Sequence variants of a 92-residue minibinder against enoyl-CoA hydratase

Target, enoyl-CoA hydratase: MAEPKIFTSAQELRDAVGEELGHSDWLEIDQTRIDRFAEATGDHQWIHVDPERAAAGPFGRPIAHGYLTLSLLPVLVPQVLQVEGAKMGINYGTNKVRFPSPVPVGSRLRATAVLRSVEEAGGGVQVTALVTVEREDGDKPACVAESVSRYYF

Starting binder: SSYREQALEIIKELRDLYIAGASLKVLKEALEEAAERVYDFYKKAEGDERKKLKKAAKALKKALKLDPDIQLVYAYYIIGVLDDDADVGGLQ

Structure prediction before any mutation:
């Protein structure tokens, strides 16, 4: 079971900059999830939603949208780190996001994180974390994203 | 440059033809030429480079029998096989 690193103050966050945090649990990406993401976004490209055509392709099966993998951070990152005692936490966005490898249906993904910076921001702190989403069966990550959050204690 | 690097250049040019919407005739001729040249590189290469080129050549042979949108996906796959630093953003 994943055991997130718990932060209760801005100083604890600052002290952990550069520290590798733990991992989330593995999450399997099935076709049902991909199909729902396609419906929600309108991105019905055959590589995601057409198993027959994908069977002829190099992966033999559909692949997840890159943005689906990114969208999993709110599910995966809380298993790696949590900030308690803040009055408010805000998803402030992302900096650079890359997708080094595709995610075929049936792949299992998990996240790790490293805090890159903690800065003062208008009465709170802005935390930048490098989040890596890895595949169980792959050498290259599925997603590398610099996540930006703000916390107000 | 190495056989792997020469193959990679060929496949990137091929991908660009698909992206640019080249005619079916141009795409077929380019894919056939790429398959032939990459196979020749595989036959000449050694070690890890040969293993990567074998995967690329096999993929090109399969792609020859498929339609252009699937062929483009194979091009992205082969770039990933030949280039450890490749980002597969075209498979988004």
């Amino acid at each position: 079971m994943a055991e997130p690193k718990i932060f209760t103050s801005a100083q604890e966050l600052r002290d952990a900059v550069g520290e590798e945090l733990g991992h989330s649990d593995w999450l399997e990406i099935d076709q049902t999830r991909i199909d729902r993401f396609a419906e929600a976004t309108g991105d019905h490209q055959w590589i995601h939603v057409d198993p027959e055509r994908a069977a002829a392709g190099p992966f033999g099966r559909p692949i997840a949208h890159g943005y689906l993998t990114l969208s999993l951070l709110p599910v995966l990152v809380p298993q790696v780190l949590q900030v308690e005692g803040a009055k408010m936490g805000i998803n402030y966005g992302t900096n650079k996001v890359r997708f080094p490898s595709p995610v075929p249906v049936g792949s299992r993904l998990r996240a790790t994180a490293v805090l890159r910076s903690v800065e003062e921001a208008g009465g709170g702190v802005q935390v930048t974390a490098l989040v890596t989403v890895e595949r169980e069966d792959g050498d290259k990550p599925a997603c590398v994203a610099e996540s930006v959050s703000r916390y107000y204690f | 440059s190495s056989y792997r690097e020469q193959a990679l250049e060929i496949i990137k040019e091929l991908r660009d033809l698909y992206i640019a919407g080249a005619s079916l005739k141009v795409l077929k001729e380019a894919l056939e030429e790429a398959a032939e040249r990459v196979y020749d590189f595989y036959k000449k290469a050694e070690g890890d480079e040969r293993k990567k080129l074998k995967k690329a050549a096999k993929a090109l042979k399969k792609a020859l029998k498929l339609d252009p949108d699937i062929q483009l996906v194979y091009a992205y796959y082969i770039i990933g096989v030949l280039d450890d630093d490749a980002d597969v953003g075209g498979l988004q």

All structures and outcomes reported here were predicted by computation, and none was measured.

1. Relative to the starting design, D69M/V88I was predicted to bind worse. In binder helix 4, Asp69 had rested against target Trp46 and formed a salt bridge with target Arg53, whereas Met69 only grazed both. In the binder's C-terminal loop, Ile88 kept valine's backbone hydrogen bond to target Phe99 and its contacts with target Ser101 and Pro102, while binder Asp87 gained a contact with Phe99. The lost charge pair was the likelier cause, although the edits were not separated here. The starting design remained the current lead.

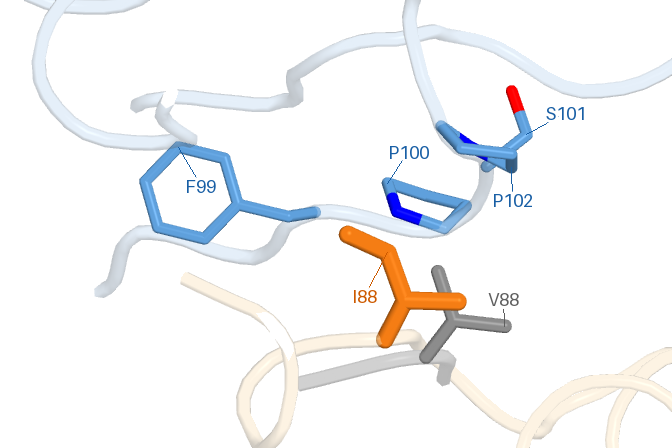
The V88I edit, with the old side chain in gray, the new one in orange and target Phe99, Pro100, Ser101 and Pro102 in blue. The close-ups each come from a single predicted structure, whose polar contacts are dashed; the text goes by what most predictions agree on, which may be fewer bonds.

2. According to the prediction, the A86W/D87L variant bound the target worse than the current lead. In the binder loop, Trp86 reached target Pro100 and Val144 but lacked the backbone hydrogen bond that Ala86 had made to target Lys140. Binder Leu87 still lay against target Arg98 but, being uncharged, could not keep aspartate's salt bridge. The added nonpolar contact apparently did not make up for these polar interactions.

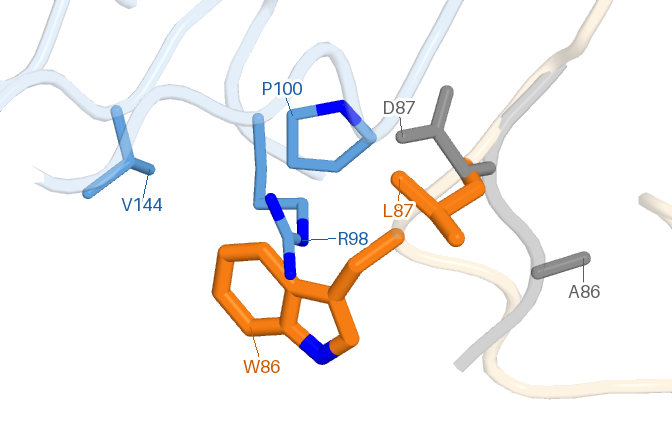
A86W/D87L with target Arg98, Pro100 and Val144, the earlier binder superimposed on the new pose.

3. The D83L variant's predicted affinity for the target decreased sharply. The binder could no longer be placed reliably on the target, even though its loop residue Asp83 had made only marginal contact with target Lys140. An acidic side chain may have suited the nearby lysine or helped to shape the loop, but the contacts did not explain so large an effect.

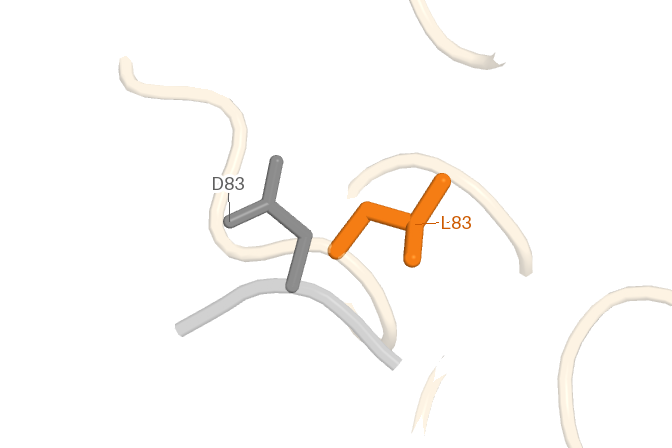
The D83L edit, with no target residue near enough to be shown.

4. Compared with the current lead, D84Y/A86D was predicted to bind less well. Binder Asp84 and Ala86 had each formed a backbone hydrogen bond to target Lys140, and both replacements were left at the fringe of that residue. Because the bonds came from the main chain, the new side chains may have acted by altering the course of the loop. Either edit could have been responsible.

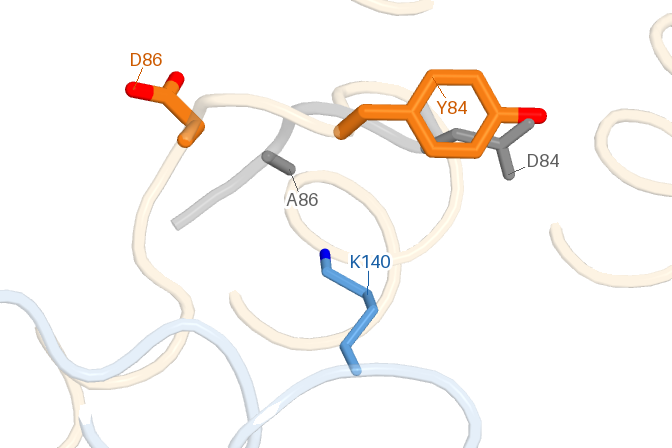
D84Y/A86D beside target Lys140.

5. The prediction had I70K/A86G binding far worse than the current lead. No dependable binding mode emerged. Ile70, in binder helix 4, had sat against target Trp46 and Ala56, a largely nonpolar surface that would be expected to suit a charged lysine poorly. Glycine at binder position 86 may also have loosened the backbone that bonded to target Lys140, and the two effects could not be distinguished.

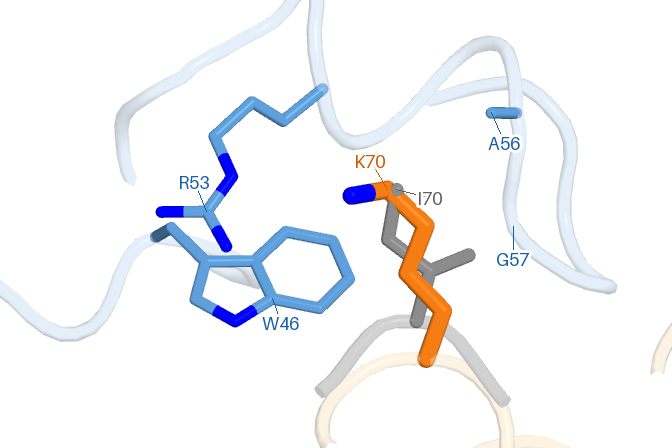
I70K with target Trp46, Arg53, Ala56 and Gly57.

6. The computed affinity of D69L/D87E fell steeply. The model gave no trustworthy arrangement of the two chains, leaving only the old contacts as a guide. Leucine at binder position 69 removed the charge that had paired with target Arg53, as methionine had in variant 1. Binder Glu87 retained a negative charge for target Arg98 but held it one methylene farther out, which may have disturbed that salt bridge too.

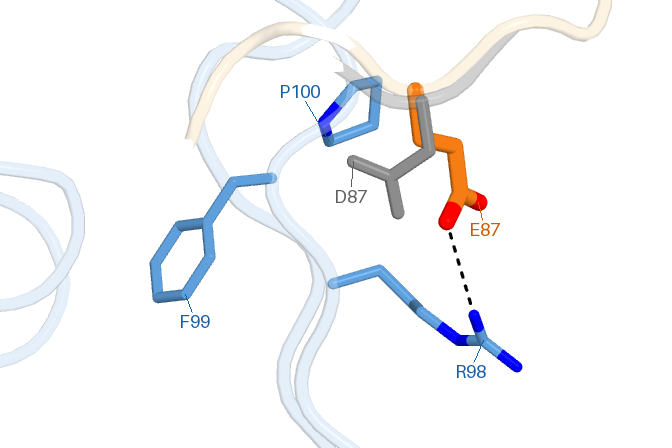
D87E with target Arg98, Phe99 and Pro100.

7. Relative to the current lead, D67R/Y74S was modelled as binding much worse. Its position on the target was uncertain. Binder Asp67, in the loop before helix 4, had formed a salt bridge with target Arg53, so arginine would have brought like charges together. Binder Tyr74 had hydrogen-bonded to the backbone of target Ala56 and covered target Gly57 and Pro58, and serine was presumably too short for either role.

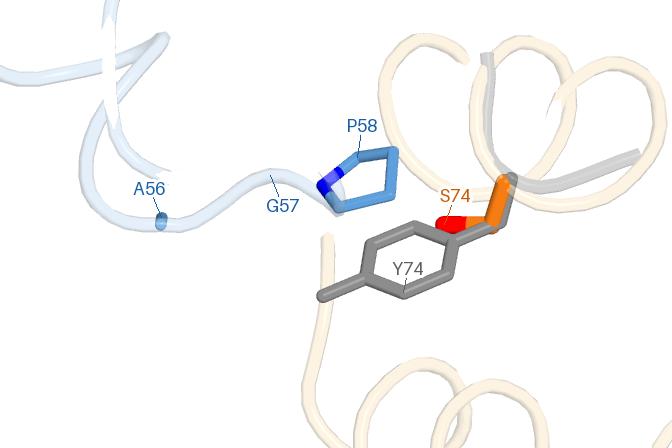
Y74S with target Ala56, Gly57 and Pro58.

8. According to the prediction, the L91I/Q92F variant bound the target better than the current lead. The binder's terminal Gln92 had contacted target Phe99 and made a backbone hydrogen bond to target His48. Phe92 instead lay against target Ile47 and bonded through its backbone to target Gln45. Binder Ile91 only skimmed target His48, Phe59 and Ile63, the last two of which Leu91 had met more closely. Pairing an aromatic ring with nonpolar Ile47 was a plausible source of the gain, but neither edit was tested alone. Both were carried forward.

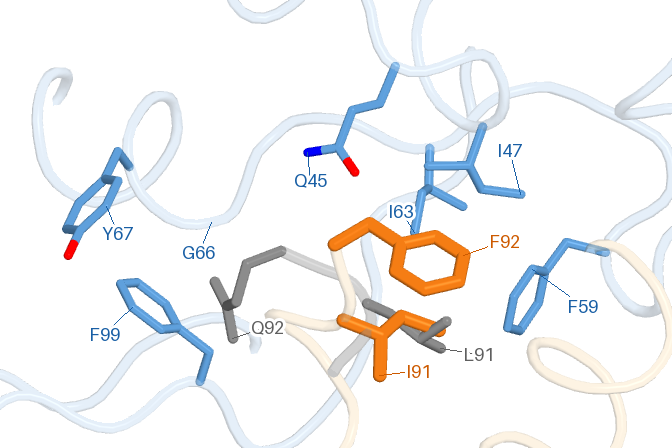
L91I/Q92F among target residues including Gln45, Ile47, Phe59, Ile63 and Phe99.

9. The L66V/V73A variant's modelled affinity for the target increased. Binder position 66 was at the edge of target Ala56 with either side chain. In binder helix 4, Val73 had contacted target Trp46, Ile47 and Pro58, and Ala73 kept Trp46 and Pro58. A smaller side chain, and one that favors helices, may have let helix 4 sit more comfortably, although the contacts alone did not account for the gain or assign it to one edit. This variant became the current lead.

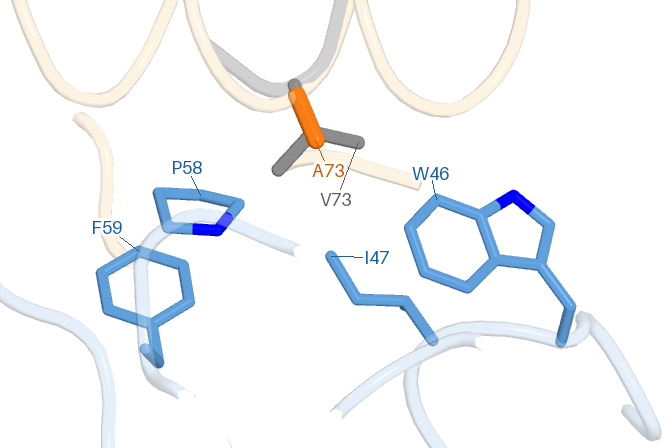
V73A with target Trp46, Ile47, Pro58 and Phe59.

10. Relative to the current lead, D87F was predicted to bind worse. Binder Asp87 by then lay along target Arg98, Phe99 and Pro100 and formed a salt bridge with the arginine. Phe87 stayed in contact with Arg98 and Pro100 but lost both Phe99 and the salt bridge. This single edit suggested, in agreement with variant 2, that hydrophobic bulk was a poor substitute for a well-placed carboxylate here.

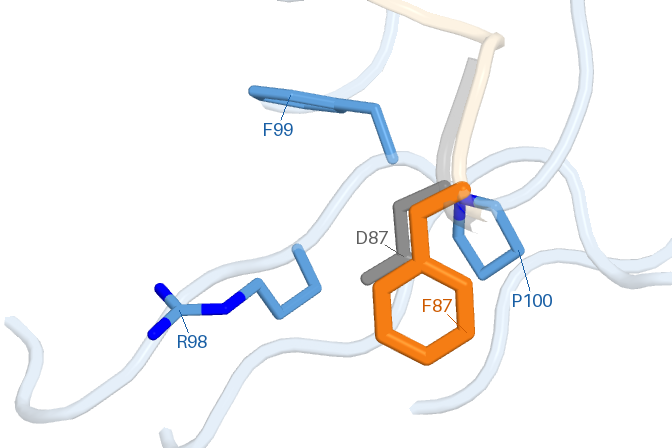
D87F with target Arg98, Phe99 and Pro100.

11. In the prediction, V88I bound the target better than the current lead. Binder Val88 had come to make its main-chain hydrogen bond with the backbone of target Pro100. Ile88 preserved that bond and added contacts with target Phe59 and Pro102, so its extra methyl group seemed to fill nonpolar space between them. The same edit had appeared in variant 1, which pointed further to D69M as the liability there, though the surrounding sequence had since changed. V88I was carried forward.

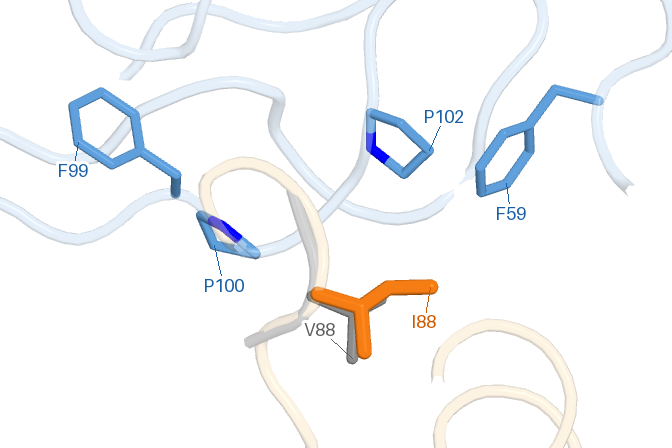
V88I with target Phe59, Phe99, Pro100 and Pro102.

12. The D16E/V66Q variant's predicted affinity was roughly maintained. Position 16, in binder helix 1, had no persistent contact with the target as either aspartate or glutamate. Binder Gln66, like valine before it, merely brushed target Ala56. Both sites appeared peripheral enough to tolerate these edits, and the current lead was kept unchanged.

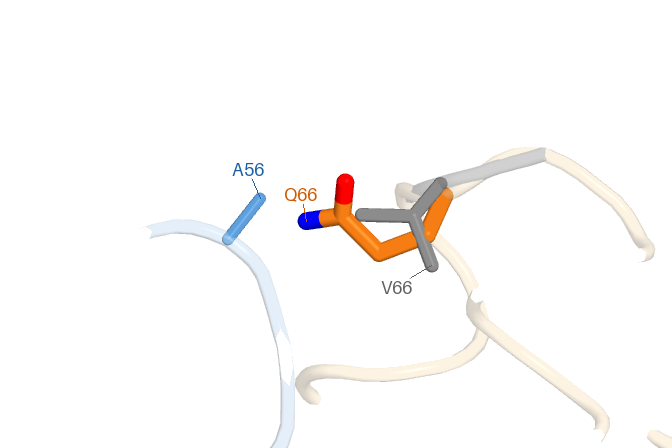
V66Q beside target Ala56.

13. Relative to the current lead, D67L/Y74E was computed to bind far worse. The complex could not be modelled with confidence. Binder Leu67 had no charge to offer target Arg53, and binder Glu74 lacked the ring that had covered target Ala56, Gly57 and Pro58. A carboxylate would also be unable to donate hydrogen bonds as a tyrosine hydroxyl can, and Tyr74 had bonded to the backbone of Ala56 and Gly57. As in variant 7, the two positions changed together, so their shares of the loss were unknown.

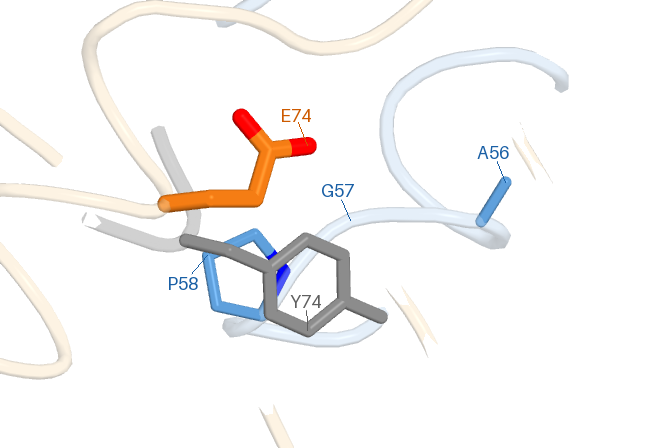
Y74E with target Ala56, Gly57 and Pro58, the variant superimposed on the earlier design's pose.

14. According to the prediction, Y77M/G90M bound the target less well than the current lead. In binder helix 4, Met77 retained tyrosine's contacts with target Pro58 and Phe59. In the binder loop, Met90 engaged target Gly66, Tyr67 and Phe99, where Gly90 had scarcely reached Phe99. The contacts therefore offered no clear explanation. A flexible methionine may have matched the proline and phenylalanine rings less well than a flat tyrosine, or the loop may have needed glycine's conformational freedom.

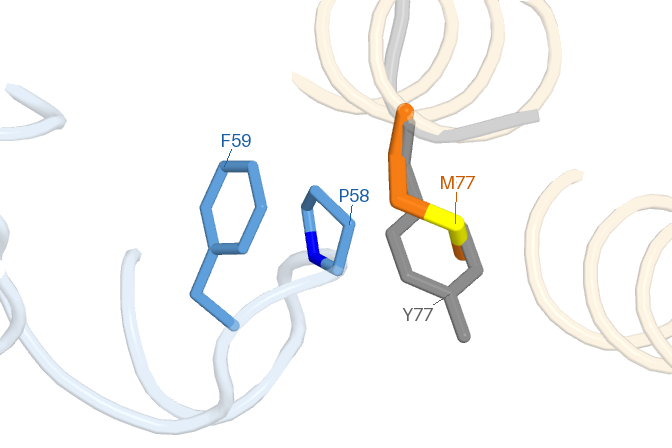
Y77M with target Pro58 and Phe59.

15. The expected affinity of D84W/I88L decreased greatly. Binder Trp84 kept the backbone hydrogen bond to target Lys140 and also leaned against that residue. Binder Leu88 contacted target Pro100 and Ser101, giving up isoleucine's hold on target Phe59 and Pro102 and its backbone bond with Pro100. Nearby, binder Ala86 lost its bond to Lys140 and binder Asp87 drew away from target Phe99 and Pro100, although binder Phe92 gained target Ile63. The loop seemed to have shifted as a whole, whether from the tryptophan's bulk or the leucine's different branching.

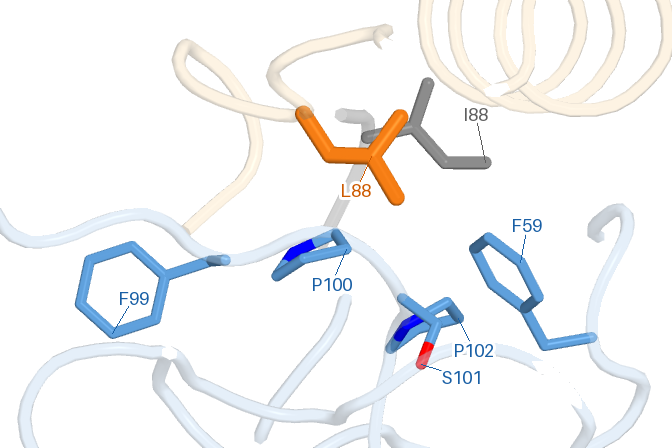
I88L with target Phe59, Phe99, Pro100, Ser101 and Pro102.

16. Compared with the current lead, Y74M/G90D was predicted to bind much more weakly. Binder Met74 still covered target Gly57 and Pro58 but lost contact with target Ala56, along with tyrosine's hydrogen bonds to the target backbone. Binder Asp90 hydrogen-bonded to target His48 and the backbone of target Gly66, and lay against target His65 and Gly66. Meanwhile binder Ile91 replaced Phe92 as the partner of target Ile47. The missing hydroxyl, the loss of glycine and the cost of drawing a charge out of water could each have outweighed the new bonds.

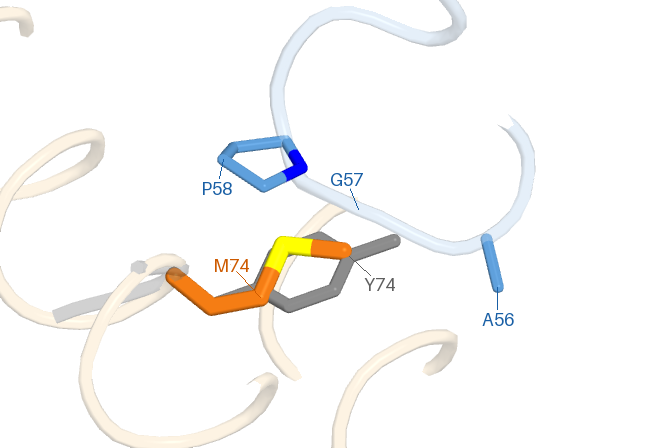
Y74M with target Ala56, Gly57 and Pro58.

17. The prediction had G89Y/F92N binding far worse than the current lead. Binder Gly89 had formed a main-chain hydrogen bond with the backbone of target Phe99, which Tyr89 exchanged for contacts with target Pro100, Ser101 and Pro102. The backbone bonds from binder Ala86 to target Lys140 and from binder Ile88 to Pro100 also disappeared, as did the contact of binder Asp87 with Pro100. Binder Asn92 left target Ile47 to binder Ile91 and made only glancing contacts around target Gln45, His48 and Gly66. A bulky residue 89 may have pushed the loop out of register, and a polar residue 92 may have weakened its anchoring.

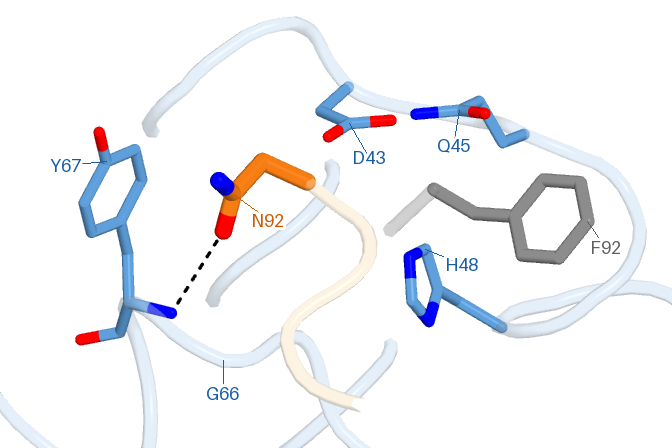
F92N with target Asp43, Gln45, His48, Gly66 and Tyr67, the earlier binder superimposed on the new pose.

18. The Y77L variant's predicted affinity for the target decreased. Binder Tyr77 had spanned target Pro58 and Phe59, whereas Leu77 reached only the proline. Since methionine had reached both in variant 14 and that design also fell behind, the aromatic ring itself may have mattered as well as its reach, although only the leucine edit was made in isolation.

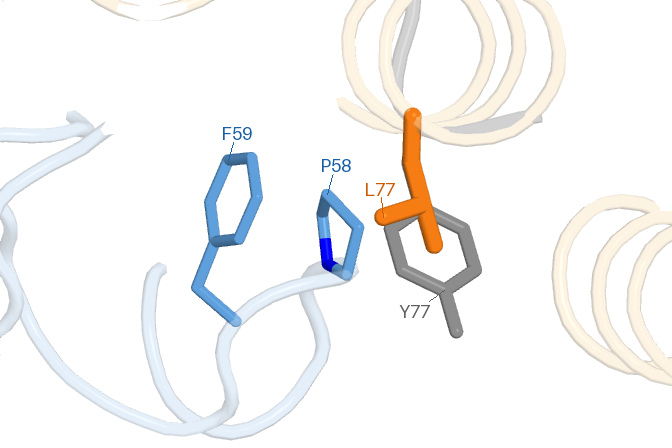
Y77L with target Pro58 and Phe59.

The best design overall was variant 11, which carried L66V/V73A/V88I/L91I/Q92F. It was predicted to bind far better than the starting design, and its interface was modelled with confidence.

Final binder: SSYREQALEIIKELRDLYIAGASLKVLKEALEEAAERVYDFYKKAEGDERKKLKKAAKALKKALKVDPDIQLAYAYYIIGVLDDDADIGGIF

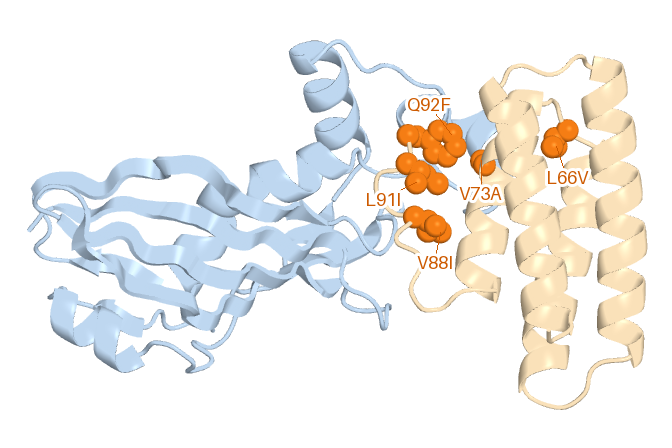
The whole final complex, with the target in pale blue, the binder in pale orange and the side chains that differ from the start as orange spheres.

Taken together, the predictions favored a binder that held this target through helix 4 and the C-terminal loop. In and just before the helix, they favored acidic residues at binder positions 67 and 69 facing target Arg53, a nonpolar Ile70 and a small Ala73 against target Trp46, and tyrosines at binder positions 74 and 77 along target Ala56 to Phe59. In the loop, they favored Asp87 paired with target Arg98, Ile88 between target Phe59 and Pro102, and an Ile91–Phe92 terminus with the ring on target Ile47. Of these preferences, those at positions 77, 87 and 88 rested on single edits, and the rest were inferred from pairs.

The modelled loop also used its backbone, with binder Asp84 and Ala86 bonding to target Lys140, binder Ile88 to target Pro100 and binder Gly89 to target Phe99. Binder positions 16 and 66 tolerated the edits tried. The predictions disfavored replacing binder Asp83 with leucine, removing the salt bridges or the interface tyrosines, and placing larger side chains at binder positions 84, 86, 89 or 90, even where those side chains found new contacts.